# Side-chain swaps in a minibinder against a chagasin domain protein

The target is the proteinase inhibitor I42 chagasin domain-containing protein from Aequorivita.

Target sequence: MSKIKLVTITFTLILFASCAGPYTYKDSGKTVELSVNDVFEIVLEGEPGSGYVWELDEPTSFVRLESISTENESGKDKFIFHFKAVAQGQETIFLEYSKEEAINKNFELKVVVGTLGAVL

Starting minibinder sequence: DKQKYYNQYYYLKNKNLQLLAQIDQYISDPELTKSSLLIFDIAKDILENGGDPEIAIKIMKILQEILKLILKRAKEKAKQ

Co-folded model of the target and the binder:
Amino acid sequence: MSKIKLVTITFTLILFASCAGPYTYKDSGKTVELSVNDVFEIVLEGEPGSGYVWELDEPTSFVRLESISTENESGKDKFIFHFKAVAQGQETIFLEYSKEEAINKNFELKVVVGTLGAVL
Amino acid sequence: DKQKYYNQYYYLKNKNLQLLAQIDQYISDPELTKSSLLIFDIAKDILENGGDPEIAIKIMKILQEILKLILKRAKEKAKQ
């Protein structure tokens, strides 16, 4: 077979590997559909040295917060919430940007988790 | 059902890690971090080896209250 067909397959596979972008502050208020075992990230920015941090307010039931990473990029703190869909159901993820009891910003993402997208 | 307790465990672990990072801004205490990590391992071991999962969650919640108190006192001392 020609090298052109191999390149086409490779390009297609790269697109699949890169199609799941993280959710960011602009996605607050959206609803997303997931399957059990899907992983996804929520990436939110903070001001370095401000004392504010992004936190998950309440434990979740159908998605699981696996870890939180922080990076400093371009003079901003990035809080990366690593989630995994673990059970069929729906819920809203609530994150707060807070310092002690002072709340500065909120983030909301409604997740709907199906088994296999209900396809089997 | 075990999934619910793993969700709670990881939620509390991440909360406690954030508290440890905040405490570190005021006081450097590597033994506090080491002890906290050991407690994480103990609670996870209870979950994985058929222990009472409510006890594992209580252990993590108790650690959280202790870390909150340590942070509060560190902040109060910094204001003096």

All structures and outcomes here are computed predictions, not measurements from an assay.

## Mutant 1: Y6H

Y6, on the binder's first helix, only grazes target R64. Swapping it for histidine leaves predicted binding about level, and the starting design remains the current lead. H6 makes the same glancing contact, which suggests that the interface depends little on the tyrosine ring.

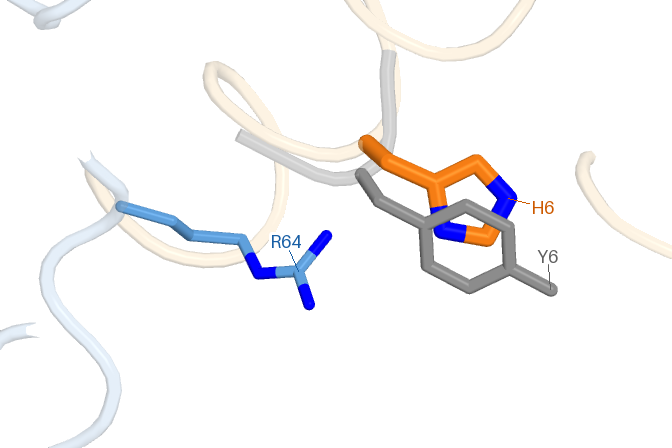
Y6H beside target R64, with the old side chain in gray, the new one in orange and target residues in blue. Here and below, any dashes link polar atoms that lie close in one sampled model; the description keeps to bonds found in a majority of the models.

## Mutant 2: Q8K

Q8K adds a positive charge at a helix 1 position that has no consistent contact with the target. Relative to the current lead, the mutant is predicted to bind worse and is set aside. It cannot be placed reliably on the target, and the contacts of Q8 offer no explanation for the loss.

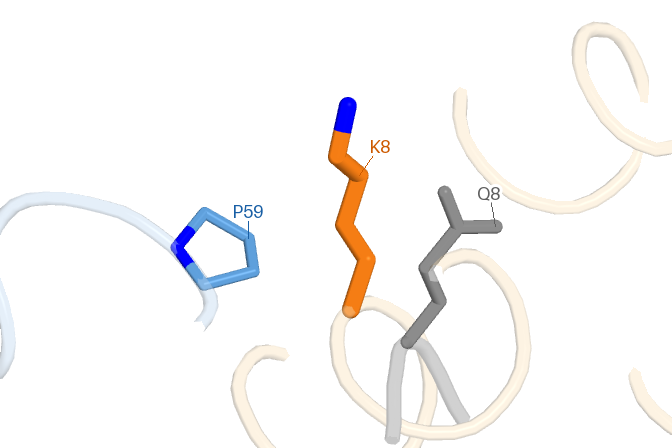
Q8K shown with target P59.

## Mutant 3: Y11W

Binder Y11 lies against target L56, D57, E58 and P59, where a strand runs into a loop, and hydrogen-bonds to the D57 backbone. Carrying Y11W, the binder forms a stronger predicted interaction and becomes the current lead. W11 covers the same residues but bonds to the L56 backbone, while binder K15 gains a salt bridge to target D57. The broader indole ring may fit this stretch more closely while still supplying a hydrogen-bond donor.

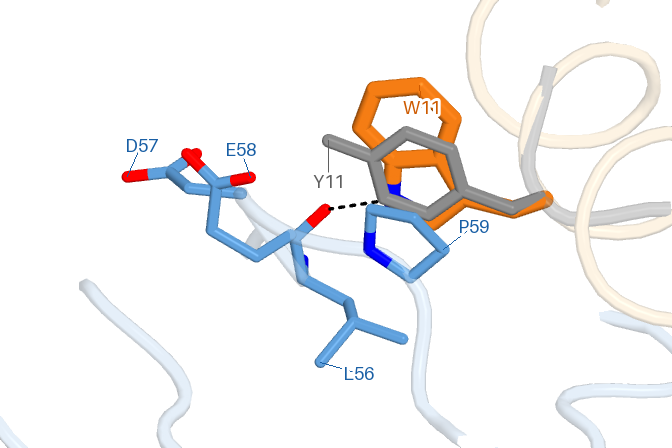
Y11W with target L56, D57, E58 and P59.

## Mutant 4: Q22E

Q22, farther along helix 1, brushes target V53. With Q22E, the modelled binder holds the target less firmly, so glutamine stays. E22 makes no lasting target contact. A carboxylate may be poorly suited to a hydrophobic neighbour such as valine, though so faint an original contact explains little.

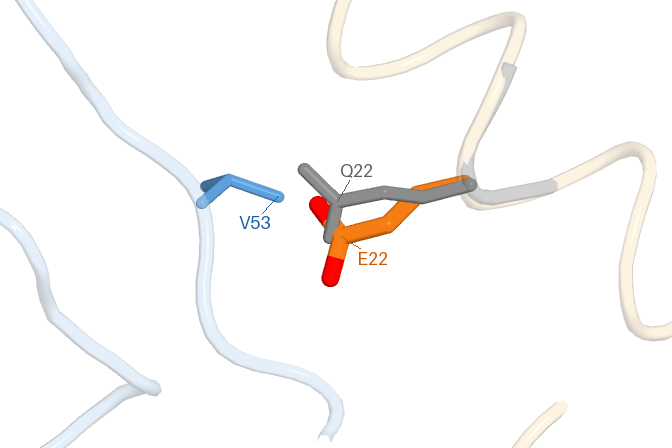
Q22E near target V53.

## Mutant 5: Q18W

On helix 1, Q18 hydrogen-bonds to the backbone of target W54 and rests against target I68. When tryptophan takes its place, predicted affinity falls sharply, and the swap is dropped. No dependable binding pose emerges. The rigid indole probably cannot reproduce the hydrogen bond of the flexible amide, and it may also crowd the site.

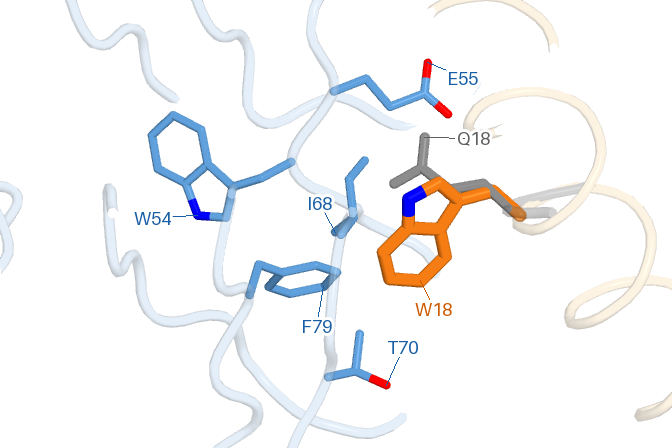
Q18W with target W54, E55, I68, T70 and F79.

## Mutant 6: W11L

W11L puts an aliphatic side chain in place of the binder ring that spans target L56 to P59 and bonds to the L56 backbone. Predicted binding drops steeply, and W11 is retained. The mutant's position on the target is uncertain. Leucine lacks both the flat surface and the side-chain donor shared by tyrosine and tryptophan, so hydrophobicity alone seems insufficient here.

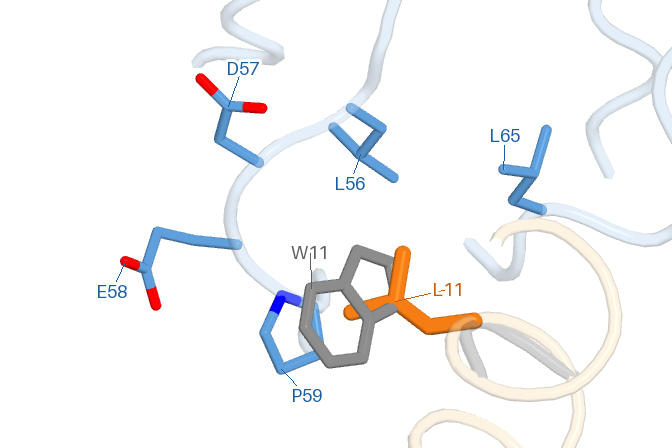
W11L, overlaid on the earlier design's pose, with target L56, D57, E58, P59 and L65.

## Mutant 7: Q18A

Q18A trims to a methyl group the binder side chain that reaches the target's W54 backbone and I68. This mutant is expected to bind far worse than the current lead and is discarded. It too lacks a reliable pose. Since both a small and a large replacement do badly, loss of glutamine's own contacts is a likelier common cause than crowding.

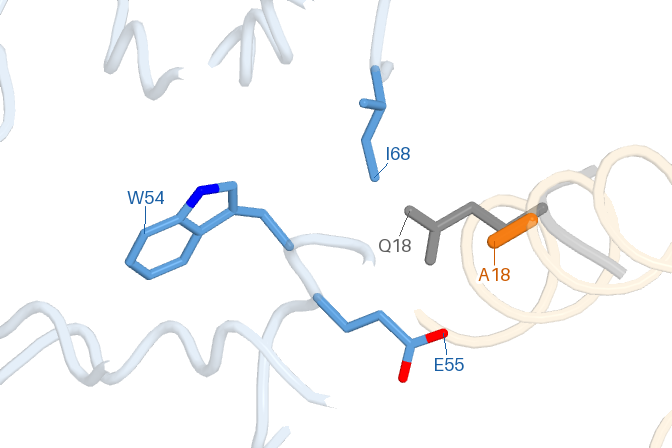
Q18A with target W54, E55 and I68.

## Mutant 8: N7Y

N7, on helix 1, hydrogen-bonds to the backbone of target loop residues T60 and S61 and lies against target R64. Carrying N7Y, the binder forms a much weaker predicted interaction, and the current lead stands. The complex is not modelled with confidence. Tyrosine's polar group sits much farther from the helix than asparagine's and probably cannot make the same bonds.

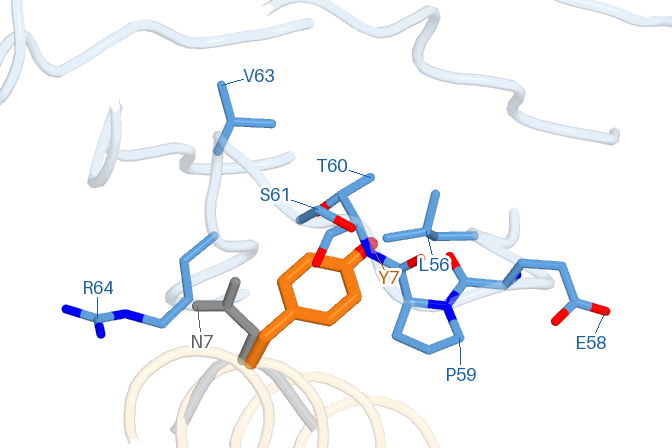
N7Y, overlaid on the earlier design's pose, with target L56, E58, P59, T60, S61, V63 and R64.

## Mutant 9: N7G

N7G removes the binder side chain that meets the target's T60 and S61 backbone and R64. The binder is predicted to hold the target far less firmly, so N7 stays. No trustworthy pose is found. Glycine may loosen the helix, but the explanation it shares with tyrosine is the missing amide.

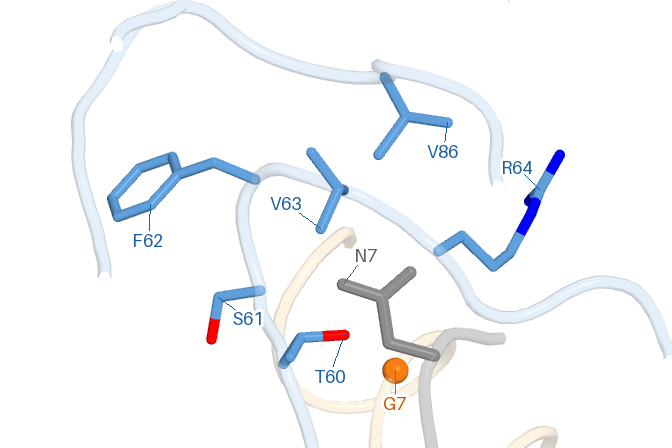
N7G with target T60, S61, F62, V63, R64 and V86.

## Mutant 10: Y10M

Y10, on helix 1, rests against target R64. When methionine is put there, predicted affinity rises markedly, and this mutant becomes the current lead. M10 keeps the R64 contact and also reaches target E66, although the salt bridge from binder K15 to target D57 disappears. A flexible, unbranched side chain may settle along the aliphatic portions of R64 and E66 better than a rigid ring does. The gain also suggests that the D57 bridge is dispensable.

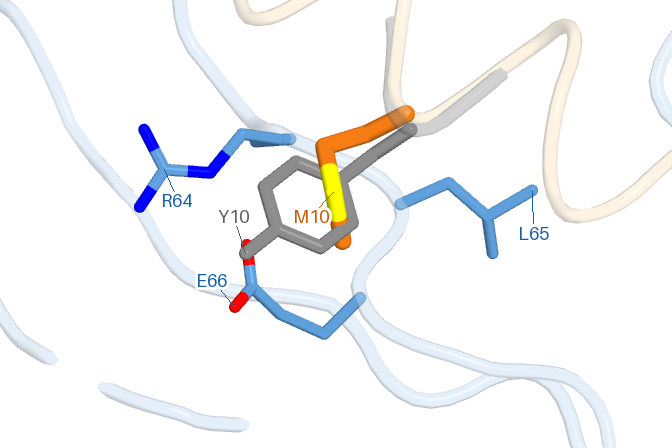
Y10M with target R64, L65 and E66.

## Mutant 11: Q3K

Q3, near the start of helix 1, touches target V86 and hydrogen-bonds to its backbone. Q3K produces no clear shift in predicted binding and is not carried forward. K3 loses the bond and only skims V86, implying that this peripheral contact contributes little.

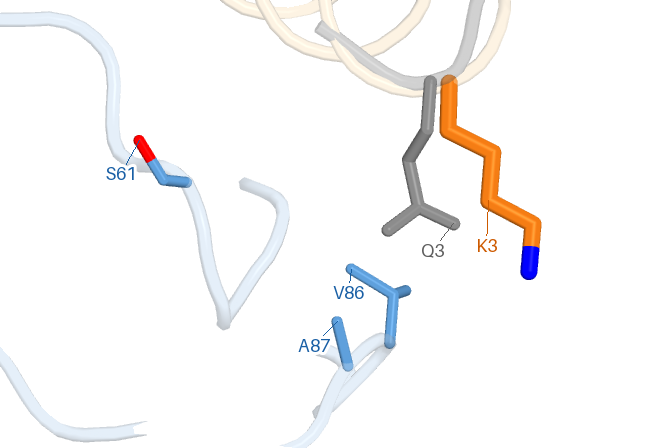
Q3K with target S61, V86 and A87.

## Mutant 12: K75R

K75, on the binder's third helix, forms a salt bridge with target loop residue E100. Relative to the current lead, K75R is predicted to bind better, and it takes over as lead. R75 lies against E100 without a modelled salt bridge, so the contacts do not readily account for the gain. Arginine's broad guanidinium group may offer more surface while keeping a positive charge near the glutamate.

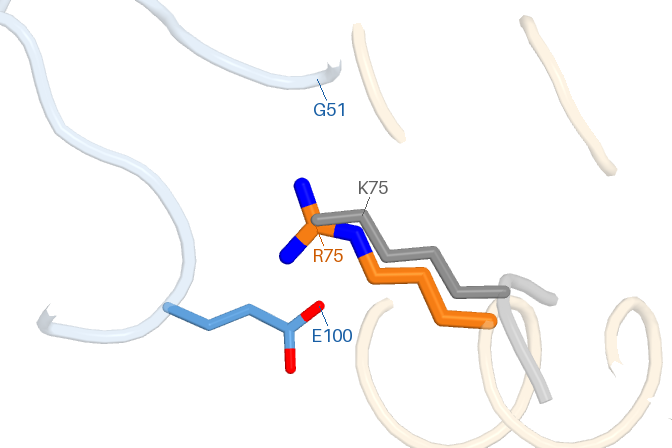
K75R with target G51 and E100.

## Mutant 13: Y6H

Y6H is now made in a binder containing M10, W11 and R75, where Y6 sits against target R64. The predicted interaction roughly matches that of the current lead, which keeps its tyrosine. H6 preserves the contact and adds a hydrogen bond to R64. An extra modelled bond need not bring a benefit, perhaps because water competes for the same groups.

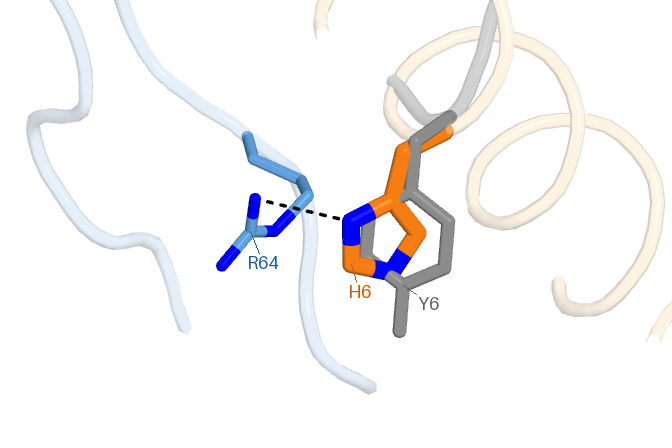
Y6H next to target R64.

## Mutant 14: N7T

In the current lead, N7 bonds to the backbone of target S61 and contacts target R64. With N7T, the binder is expected to hold the target much less firmly, and the swap is rejected. Its pose is unresolved. Threonine is polar and similar in size, but its short, branched side chain probably cannot reach as the amide does. Together with tyrosine and glycine, it points to a need for asparagine's particular geometry.

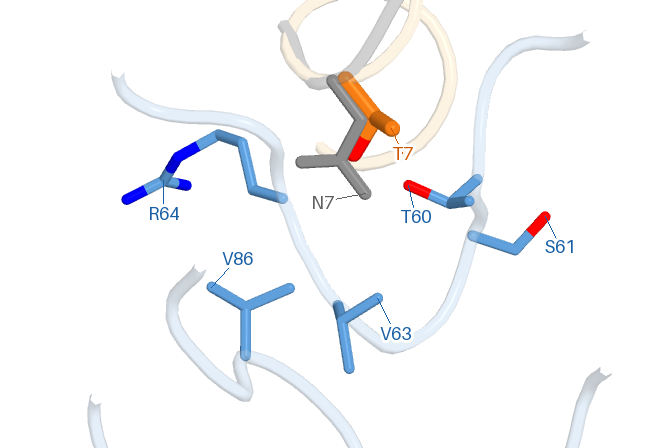
N7T, overlaid on the earlier design's pose, with target T60, S61, V63, R64 and V86.

## Mutant 15: N14D

N14, on helix 1, lies against target strand residues L65, S67 and I68 and hydrogen-bonds to the backbone of E66 and I68. When it becomes aspartate, predicted affinity falls heavily, so N14 is kept. The mutant has no well-defined pose. Aspartate preserves the shape but cannot donate a side-chain hydrogen bond to a backbone carbonyl, and its charge may be unfavorable near target E66.

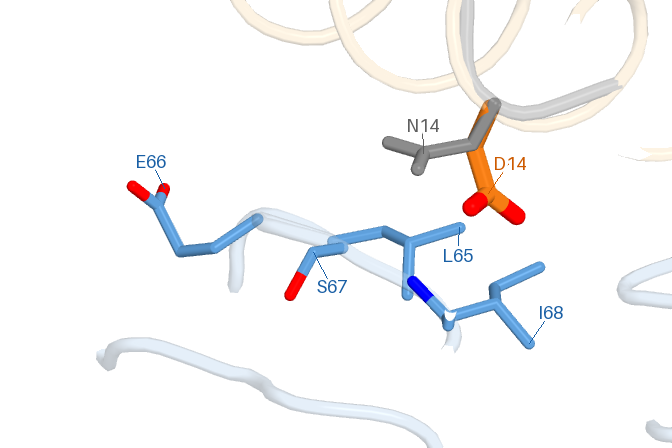
N14D, overlaid on the earlier design's pose, with target L65, E66, S67 and I68.

## Mutant 16: Q3N

Q3N shortens a binder side chain that, in the current lead, simply leans on target V86. Predicted binding moves neither clearly up nor down, and the lead is unchanged. N3 makes only faint contact with V86. As with lysine, loosening this contact appears to cost little.

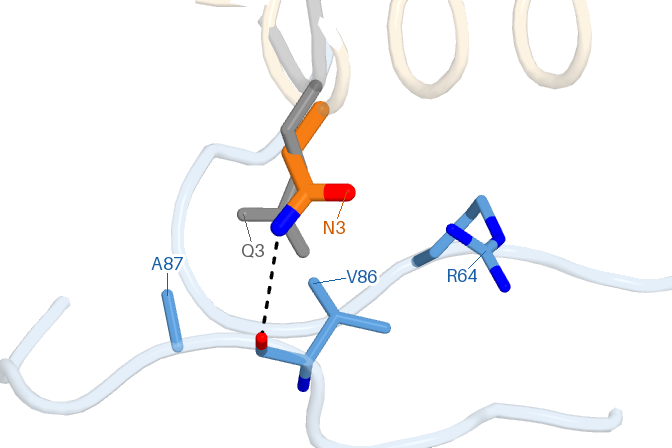
Q3N with target R64, V86 and A87.

## Mutant 17: K79L

K79, at the end of the binder's third helix, has a marginal contact with target E100. K79L is predicted to bind about as well as the current lead and is not adopted. L79 has no persistent target contact, so the lysine's charge seems to matter little here.

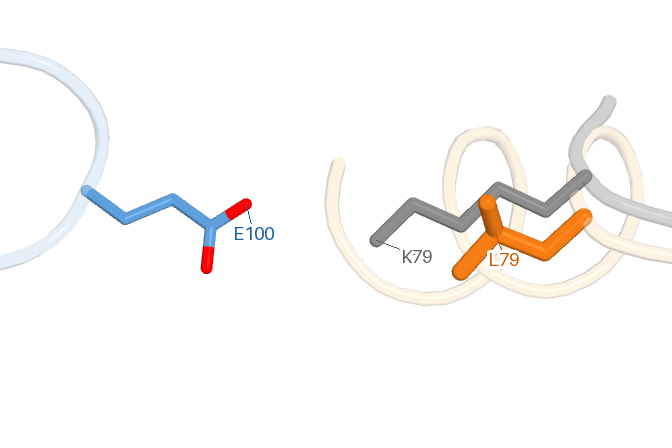
K79L near target E100.

## Final design and target preferences

The best design is mutant 12, which combines Y11W, Y10M and K75R. It has a confidently modelled interface and is predicted to bind far better than the starting design.

Final sequence: DKQKYYNQYMWLKNKNLQLLAQIDQYISDPELTKSSLLIFDIAKDILENGGDPEIAIKIMKILQEILKLILKRAREKAKQ

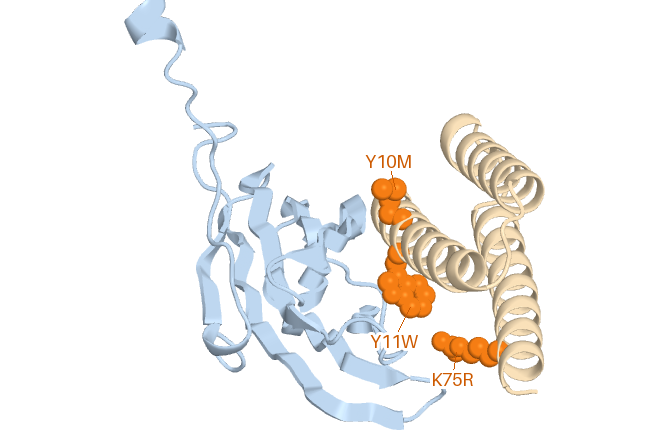
The final complex, with the target in pale blue, the binder in pale orange and side chains that differ from the start as orange spheres.

The predictions favor a binder helix that presents neutral amides to the target's backbone: N7 to S61, N14 to E66 and I68, and Q18 to W54. Every replacement tried at these positions greatly weakens predicted binding, including the conservative N7T and N14D. Binder K15 also bonds to the target's L56 backbone and pairs with E55, though its importance is untested.

Beside these polar contacts, the models prefer an aromatic hydrogen-bond donor at binder position 11, with tryptophan ahead of tyrosine against target L56 to P59. They prefer flexible methionine to tyrosine at position 10, across target R64 and E66, and arginine to lysine at position 75, next to target E100.

Binder positions 3, 6 and 79 tolerate the swaps tried, without predicted gain. The predictions argue against disturbing the three amides, placing leucine at position 11, or introducing lysine at position 8 or glutamate at position 22.